The target is an LXG domain-containing protein from Clostridium, possibly just one domain of it. Its binding site is a largely helical surface that mixes hydrophobic side chains with acidic ones.

Target sequence: MDKQIELKRLIADFNVVVNRLNKADKYFNNESDRKCTDEDFEKFEPTYTSLLKQASEFANRIENFIGRPLTTYESLHGINI

The binder is a nanobody of 122 residues, numbered sequentially along the chain rather than by an antibody scheme.

Starting design: QVQLQESGGGLVQAGGSLRLSCAVSGSISSLKIMDWYRQAPGKQRELVASLLYSSITKYADSVKGRFTITRDNAKNTVYLQMNSLKPEDTAVYYCHAANSLLYLLVGELNYWGQGTQVTVSS

The two are predicted to dock like this:
Amino acid sequence: MDKQIELKRLIADFNVVVNRLNKADKYFNNESDRKCTDEDFEKFEPTYTSLLKQASEFANRIENFIGRPLTTYESLHGINI
Amino acid sequence: QVQLQESGGGLVQAGGSLRLSCAVSGSISSLKIMDWYRQAPGKQRELVASLLYSSITKYADSVKGRFTITRDNAKNTVYLQMNSLKPEDTAVYYCHAANSLLYLLVGELNYWGQGTQVTVSS
Repeated sequence: MDKQIELKRLIADFNVVVNRLNKADKYFNNESDRKCTDEDFEKFEPTYTSLLKQASEFANRIENFIGRPLTTYESLHGINI
Repeated sequence: QVQLQESGGGLVQAGGSLRLSCAVSGSISSLKIMDWYRQAPGKQRELVASLLYSSITKYADSVKGRFTITRDNAKNTVYLQMNSLKPEDTAVYYCHAANSLLYLLVGELNYWGQGTQVTVSS
């Protein structure tokens, strides 16, 4: 019972972080000129690095719970329930 | 699928220069993250230089002003120009690539070369 609640919370937190990473990825991949400068990237990069670390830590904990690696889709887009 | 192959390593005297090459097979246009790492014996692998999103460069403090990362899209190749080499630069140098920062989360979407040895003698 407590483990199922913990797993659902981990998945929710992971999905929030992955959603934020996807928004940042779209921003940095935008080829419409002058949207993302080197200065913009430098300002945001510490936050993005922290989000990557959080996502990795949540993913590892989720994998330990479910006994399998996350799929590529789950890692990039989050986990559906 | 993308494969990376390093070349240009070797033995060089301190103060000398080398240029490492990382040849990319497959589509280089989708690779937004291109890096050089190095690993000396008994030490952890460390980031040396990054070329992010075609133009954003970052360098380890220990190599700033001496090393330059560049990309030649026509040759599908990334370079690391290493000047003013020091004995502490001795390591195996690895090329690394990924489609974007998000893809770093998935190990199978991170591409690594086999490494090239750089040895700097005093």

Initially, the binder's CDR2 loop lies against target Phe28, Asn29, Asp38, Phe41 and Glu45. Its CDR3 loop spans target Leu21, Asp25, Phe28, Phe41, Tyr48, Leu52, Ala55 and Leu76. All structures and binding outcomes here are computed, not measured. Each variant is built on the current lead, beginning with the starting design.

## Variant 1

The prediction for Y53V+I56R+E108H is that binding falls sharply. No reliable complex emerges, so the new contacts are unknown. In the lead, binder Tyr53 rests on target Phe28, Asn29 and Phe41, and binder Ile56 on Asp38 and Phe41. Shrinking one and charging the other may spoil this aromatic packing. Binder Glu108 only grazes target Thr72.

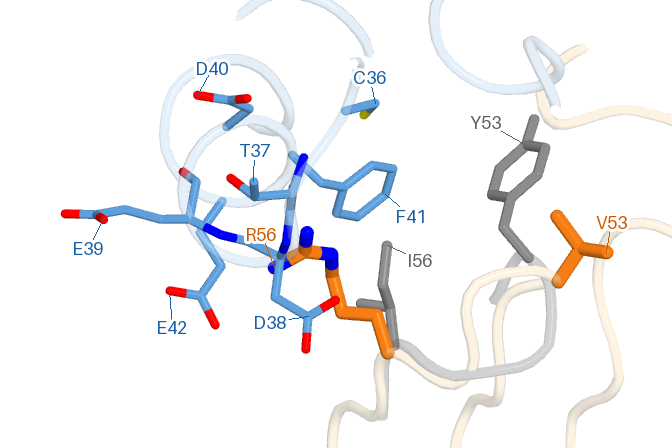
I56R and Y53V overlaid on the lead's pose near target Asp38 and Phe41, with old side chains gray, new ones orange and target residues blue. Only one of the repeated predictions is pictured each time, with dashes for its possible hydrogen bonds; the text goes by what most predictions agree on, which may be fewer bonds.

## Variant 2

Relative to the current lead, Y53W+Y103M gives a much poorer predicted binder. Its placement is uncertain. Tryptophan keeps position 53 aromatic but may be too bulky, while methionine removes the CDR3 ring that lies on target Leu76.

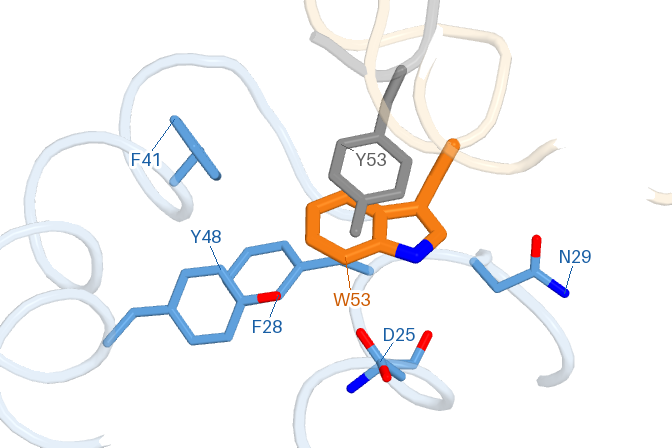
Y53W near target Phe28, Asn29 and Phe41.

## Variant 3

In the L102V+E108Q variant, the modelled hold on the target is stronger. Binder Leu102 touched target Leu21, Asp25 and Leu76, with a backbone hydrogen bond to Tyr48. Val102 packs against Leu21, Asn22 and Leu76, and its backbone bonds to Asp25 instead.

Nearby, binder Leu101 gains a backbone bond to Asp25 but loses target Phe41, Ser100 settles against Asp25, and Leu104 reaches target Leu52. The shorter valine plausibly lets CDR3 reseat around the acid. Binder Gln108 still only skims Thr72, though losing a negative charge could also help. Both mutations enter the lead.

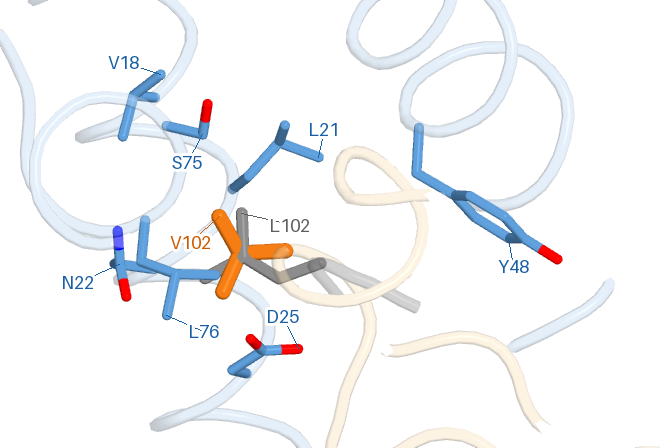
L102V among target Leu21, Asn22, Asp25, Tyr48 and Leu76.

## Variant 4

With L52Q+Y53H in place, the binder is predicted to fall far short of the current lead. The model cannot position it confidently. Binder Leu52 and Tyr53 both touch target Phe41, and Tyr53 now also hydrogen-bonds to Asp25. Glutamine's polarity and histidine's shorter reach may each weaken these contacts.

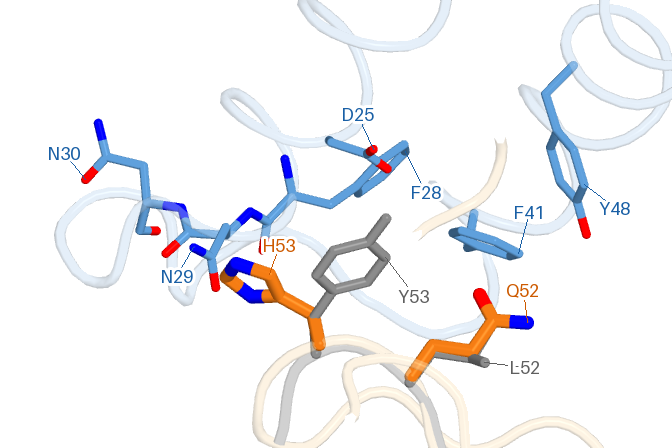
Y53H and L52Q overlaid on the lead's pose near target Asp25, Phe28 and Phe41.

## Variant 5

Consider K58Y+L104A, which greatly hurts predicted binding. Binder Tyr58 packs against target Phe41 and Glu42, but the salt bridge from Lys58 to Glu45 is gone. Binder Ala104 still touches target Leu52. Elsewhere, binder Ile56 gains Phe28 and Leu101 gains Ala24, while Lys32 loses Asn29. The new packing apparently cannot repay the lost charge pair, although the smaller alanine may also cost something.

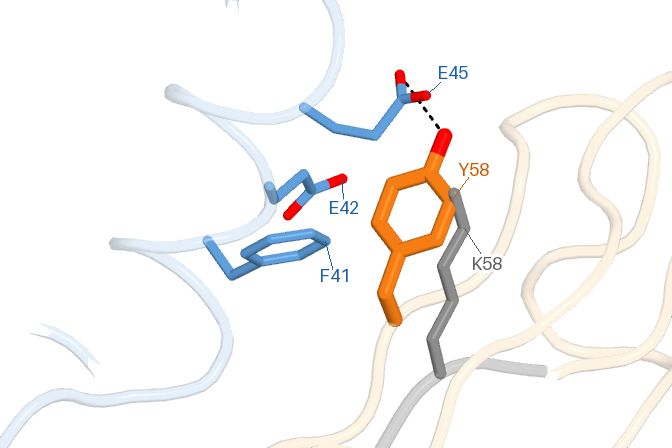
K58Y beside target Phe41, Glu42 and Glu45.

## Variant 6

If L52P+S100T is made, the binder is expected to bind far worse. No dependable pose results. Proline may distort CDR2 at target Phe41, and threonine's extra methyl may crowd the hydrogen bond from binder Ser100 to target Asp25.

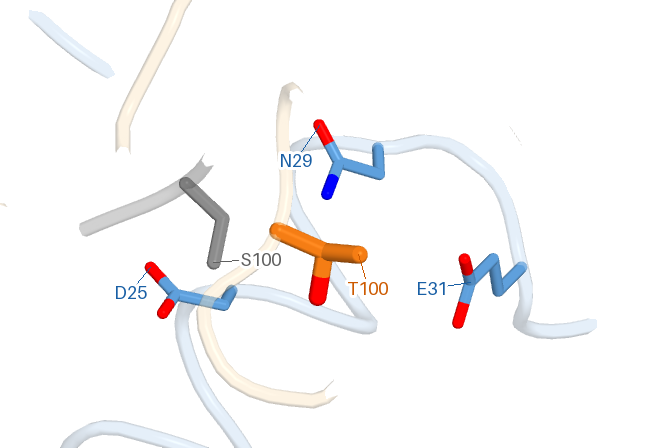
S100T near target Asp25, Asn29 and Glu31.

## Variant 7

For I56D+L101F, computed binding is sharply down. The pose is unresolved. Aspartate replaces a hydrophobic contact with a negative charge beside target Asp38, inviting repulsion. Phenylalanine may overfill the space where binder Leu101 meets target Tyr48.

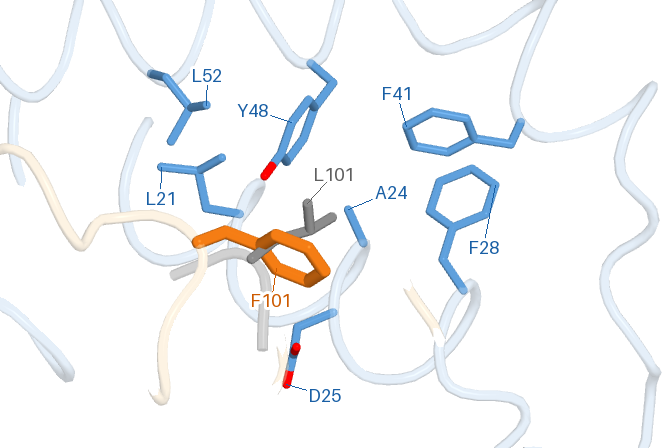
L101F near target Asp25, Phe28, Phe41 and Tyr48.

## Variant 8

Against the current lead, L52T+V102F+L105F makes a much weaker predicted binder. It finds no convincing position. Threonine brings a hydroxyl to target Phe41, and a ring at binder position 102 could disrupt the fit at Asp25. Binder Leu105, which touches target Leu21, Leu52 and Ala55, also grows. These effects cannot be separated.

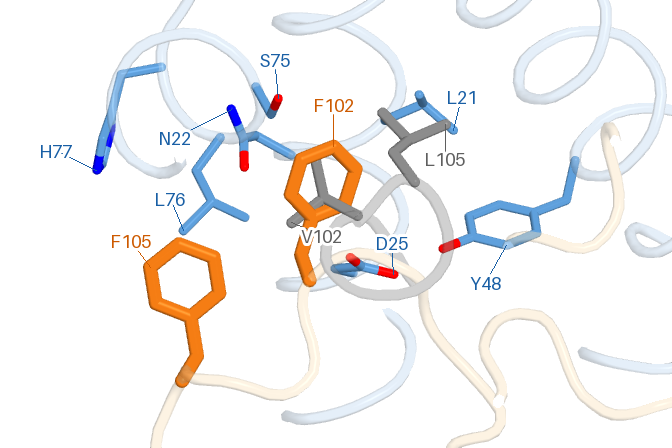
V102F and L105F near target Leu21, Asp25, Tyr48 and Leu76.

## Variant 9

In the S100A+L104N variant, the predicted grip is far weaker. Without a trustworthy complex, we reason from the lead: alanine removes the hydroxyl that bonds to target Asp25, and asparagine offers a polar amide to hydrophobic target Leu52.

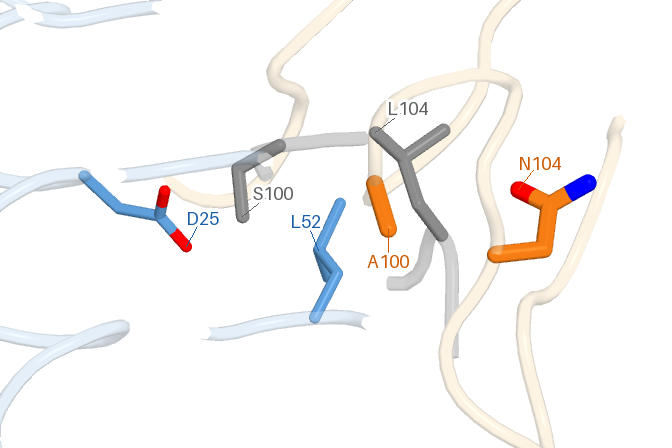
L104N and S100A with target Asp25 and Leu52.

## Variant 10

Carrying K58P+L101V+V106Q, the binder is predicted to trail the current lead badly. Its orientation is unclear. Proline cannot form the salt bridge to target Glu45, valine may not reach Tyr48, and glutamine makes a contact with Leu76 polar.

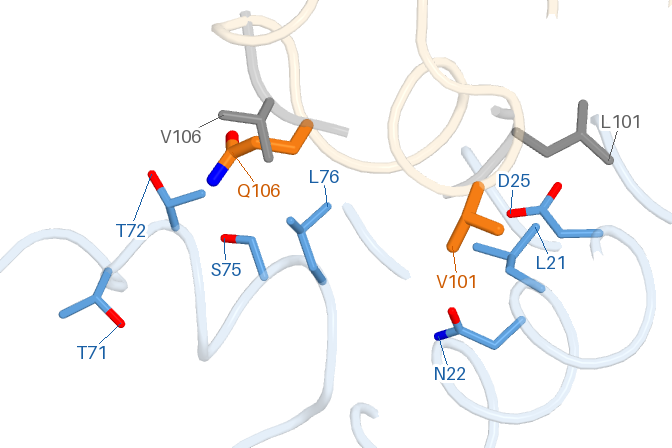
L101V and V106Q overlaid on the lead's pose near target Asp25, Thr72 and Leu76.

## Variant 11

Take S55G+K58I, which does great harm to modelled binding. No clear pose is found. Binder Ser55 scarcely meets target Asp38, so losing the charge opposite Glu45 is the likelier cause, though glycine could also loosen CDR2.

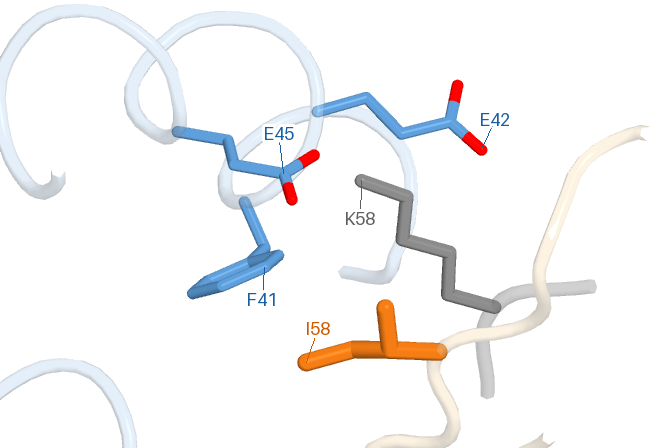
K58I beside target Phe41, Glu42 and Glu45.

## Variant 12

If we make S55A+S100R+L101N, the binder is expected to bind much less well. The complex is poorly defined. Arginine complements target Asp25 in charge but may be too long for serine's place, and asparagine gives up hydrophobic packing on Tyr48. S55A alters only a marginal contact.

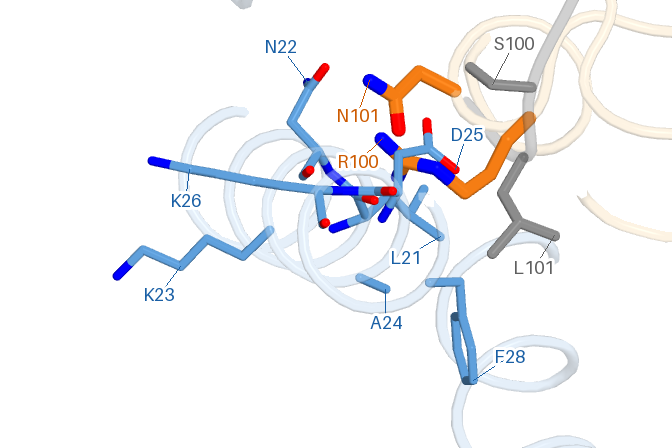
L101N and S100R overlaid on the lead's pose near target Leu21, Asp25 and Phe28.

## Variant 13

The call for I56L+L101S is a steep drop in predicted binding. The model settles on no firm arrangement. Leucine keeps position 56 hydrophobic, though differently shaped, so suspicion falls mainly on the small, polar serine facing target Tyr48.

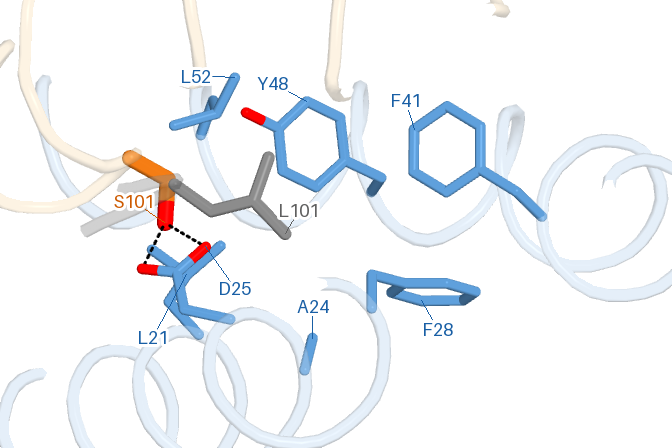
L101S near target Asp25, Phe28, Phe41 and Tyr48.

## Variant 14

Relative to the current lead, L52V+K58R+L105Y yields a better predicted binder. Binder Val52 keeps the contact with target Phe41. Arg58 preserves the Glu45 salt bridge and adds packing on Phe41. Binder Tyr105 gives up target Leu21, retains Leu52 and Ala55, and reaches Ser56 and Ser75, hydrogen-bonding to the Ser75 backbone.

Binder Leu109 picks up target Leu76 as Val106 releases it, and Val102 loses Asn22. The longer reach of arginine and tyrosine plausibly explains the gain, but neither is tested alone. All three mutations join the lead.

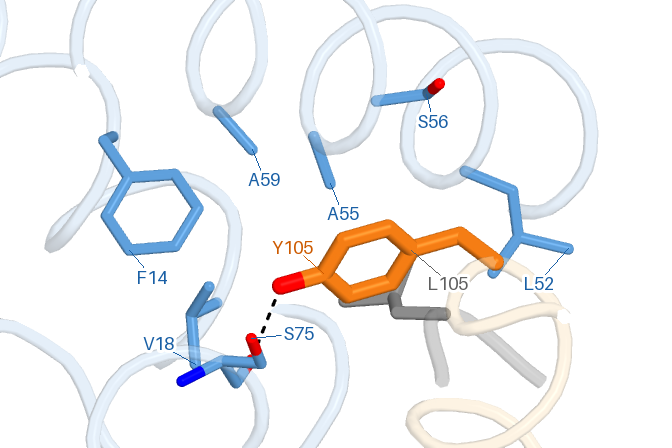
L105Y among target Leu52, Ala55, Ser56 and Ser75.

## Variant 15

In the I56W+V102L+Y105E variant, the computed hold is much weaker. No credible pose remains. Tryptophan may crowd target Asp38 and Phe41, leucine may undo the CDR3 fit at Asp25, and glutamate brings charge to target Leu52 and Ala55 while removing the hydroxyl that bonds to Ser75.

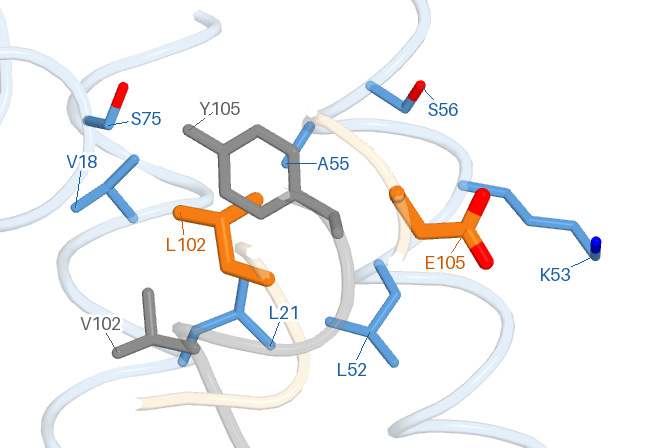
V102L and Y105E near target Leu21, Leu52, Ala55 and Ser75.

## Variant 16

With R58T+L101F in place, the binder is predicted to underperform the current lead by a wide margin. Its contacts cannot be read reliably. Threonine forfeits the salt bridge to target Glu45. Binder Leu101 touches both Phe41 and Tyr48 in this lead, and a ring may not fit there.

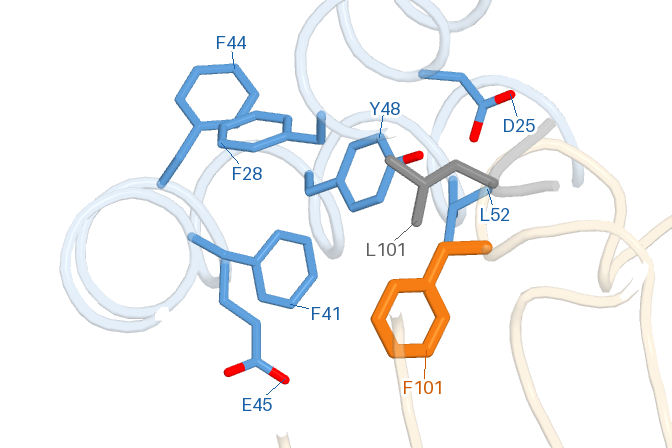
L101F near target Phe28, Phe41, Phe44 and Tyr48.

## What the target wants

The best design overall is variant 14, carrying L52V+K58R+L102V+L105Y+E108Q. It is predicted to bind far better than the start, with moderate confidence in the interface.

Final design: QVQLQESGGGLVQAGGSLRLSCAVSGSISSLKIMDWYRQAPGKQRELVASLVYSSITRYADSVKGRFTITRDNAKNTVYLQMNSLKPEDTAVYYCHAANSLVYLYVGQLNYWGQGTQVTVSS

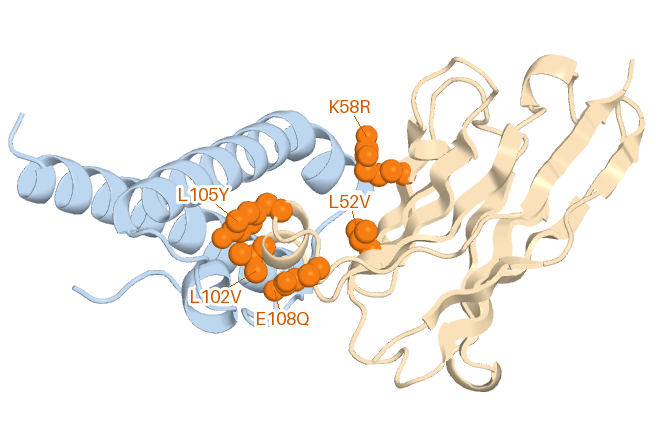
The whole final complex, with the target pale blue, the binder pale orange and side chains that differ from the start as orange spheres.

Because mutations always come in groups, preferences at single positions are inferences. In CDR2, the predictions favor covering target Phe41 with binder valine or leucine at 52, tyrosine at 53 and isoleucine at 56. Position 58 calls for a long, positive side chain opposite target Glu45.

In CDR3, they favor surrounding target Asp25 with hydrogen bonds from binder Ser100 and the backbones of Leu101 and Val102, joined by Tyr53 from CDR2. Binder Leu101 suits target Tyr48, compact Val102 suits Leu21, and Tyr103 and Leu104 supply packing on target Leu76 and Leu52. Tyrosine at 105 combines packing with a hydrogen bond to the target's Ser75 backbone.

The predictions argue against losing the charge at binder position 58, putting polar or acidic groups on the hydrophobic patches, enlarging position 102, and replacing Tyr53, Ile56, Ser100 or Leu101.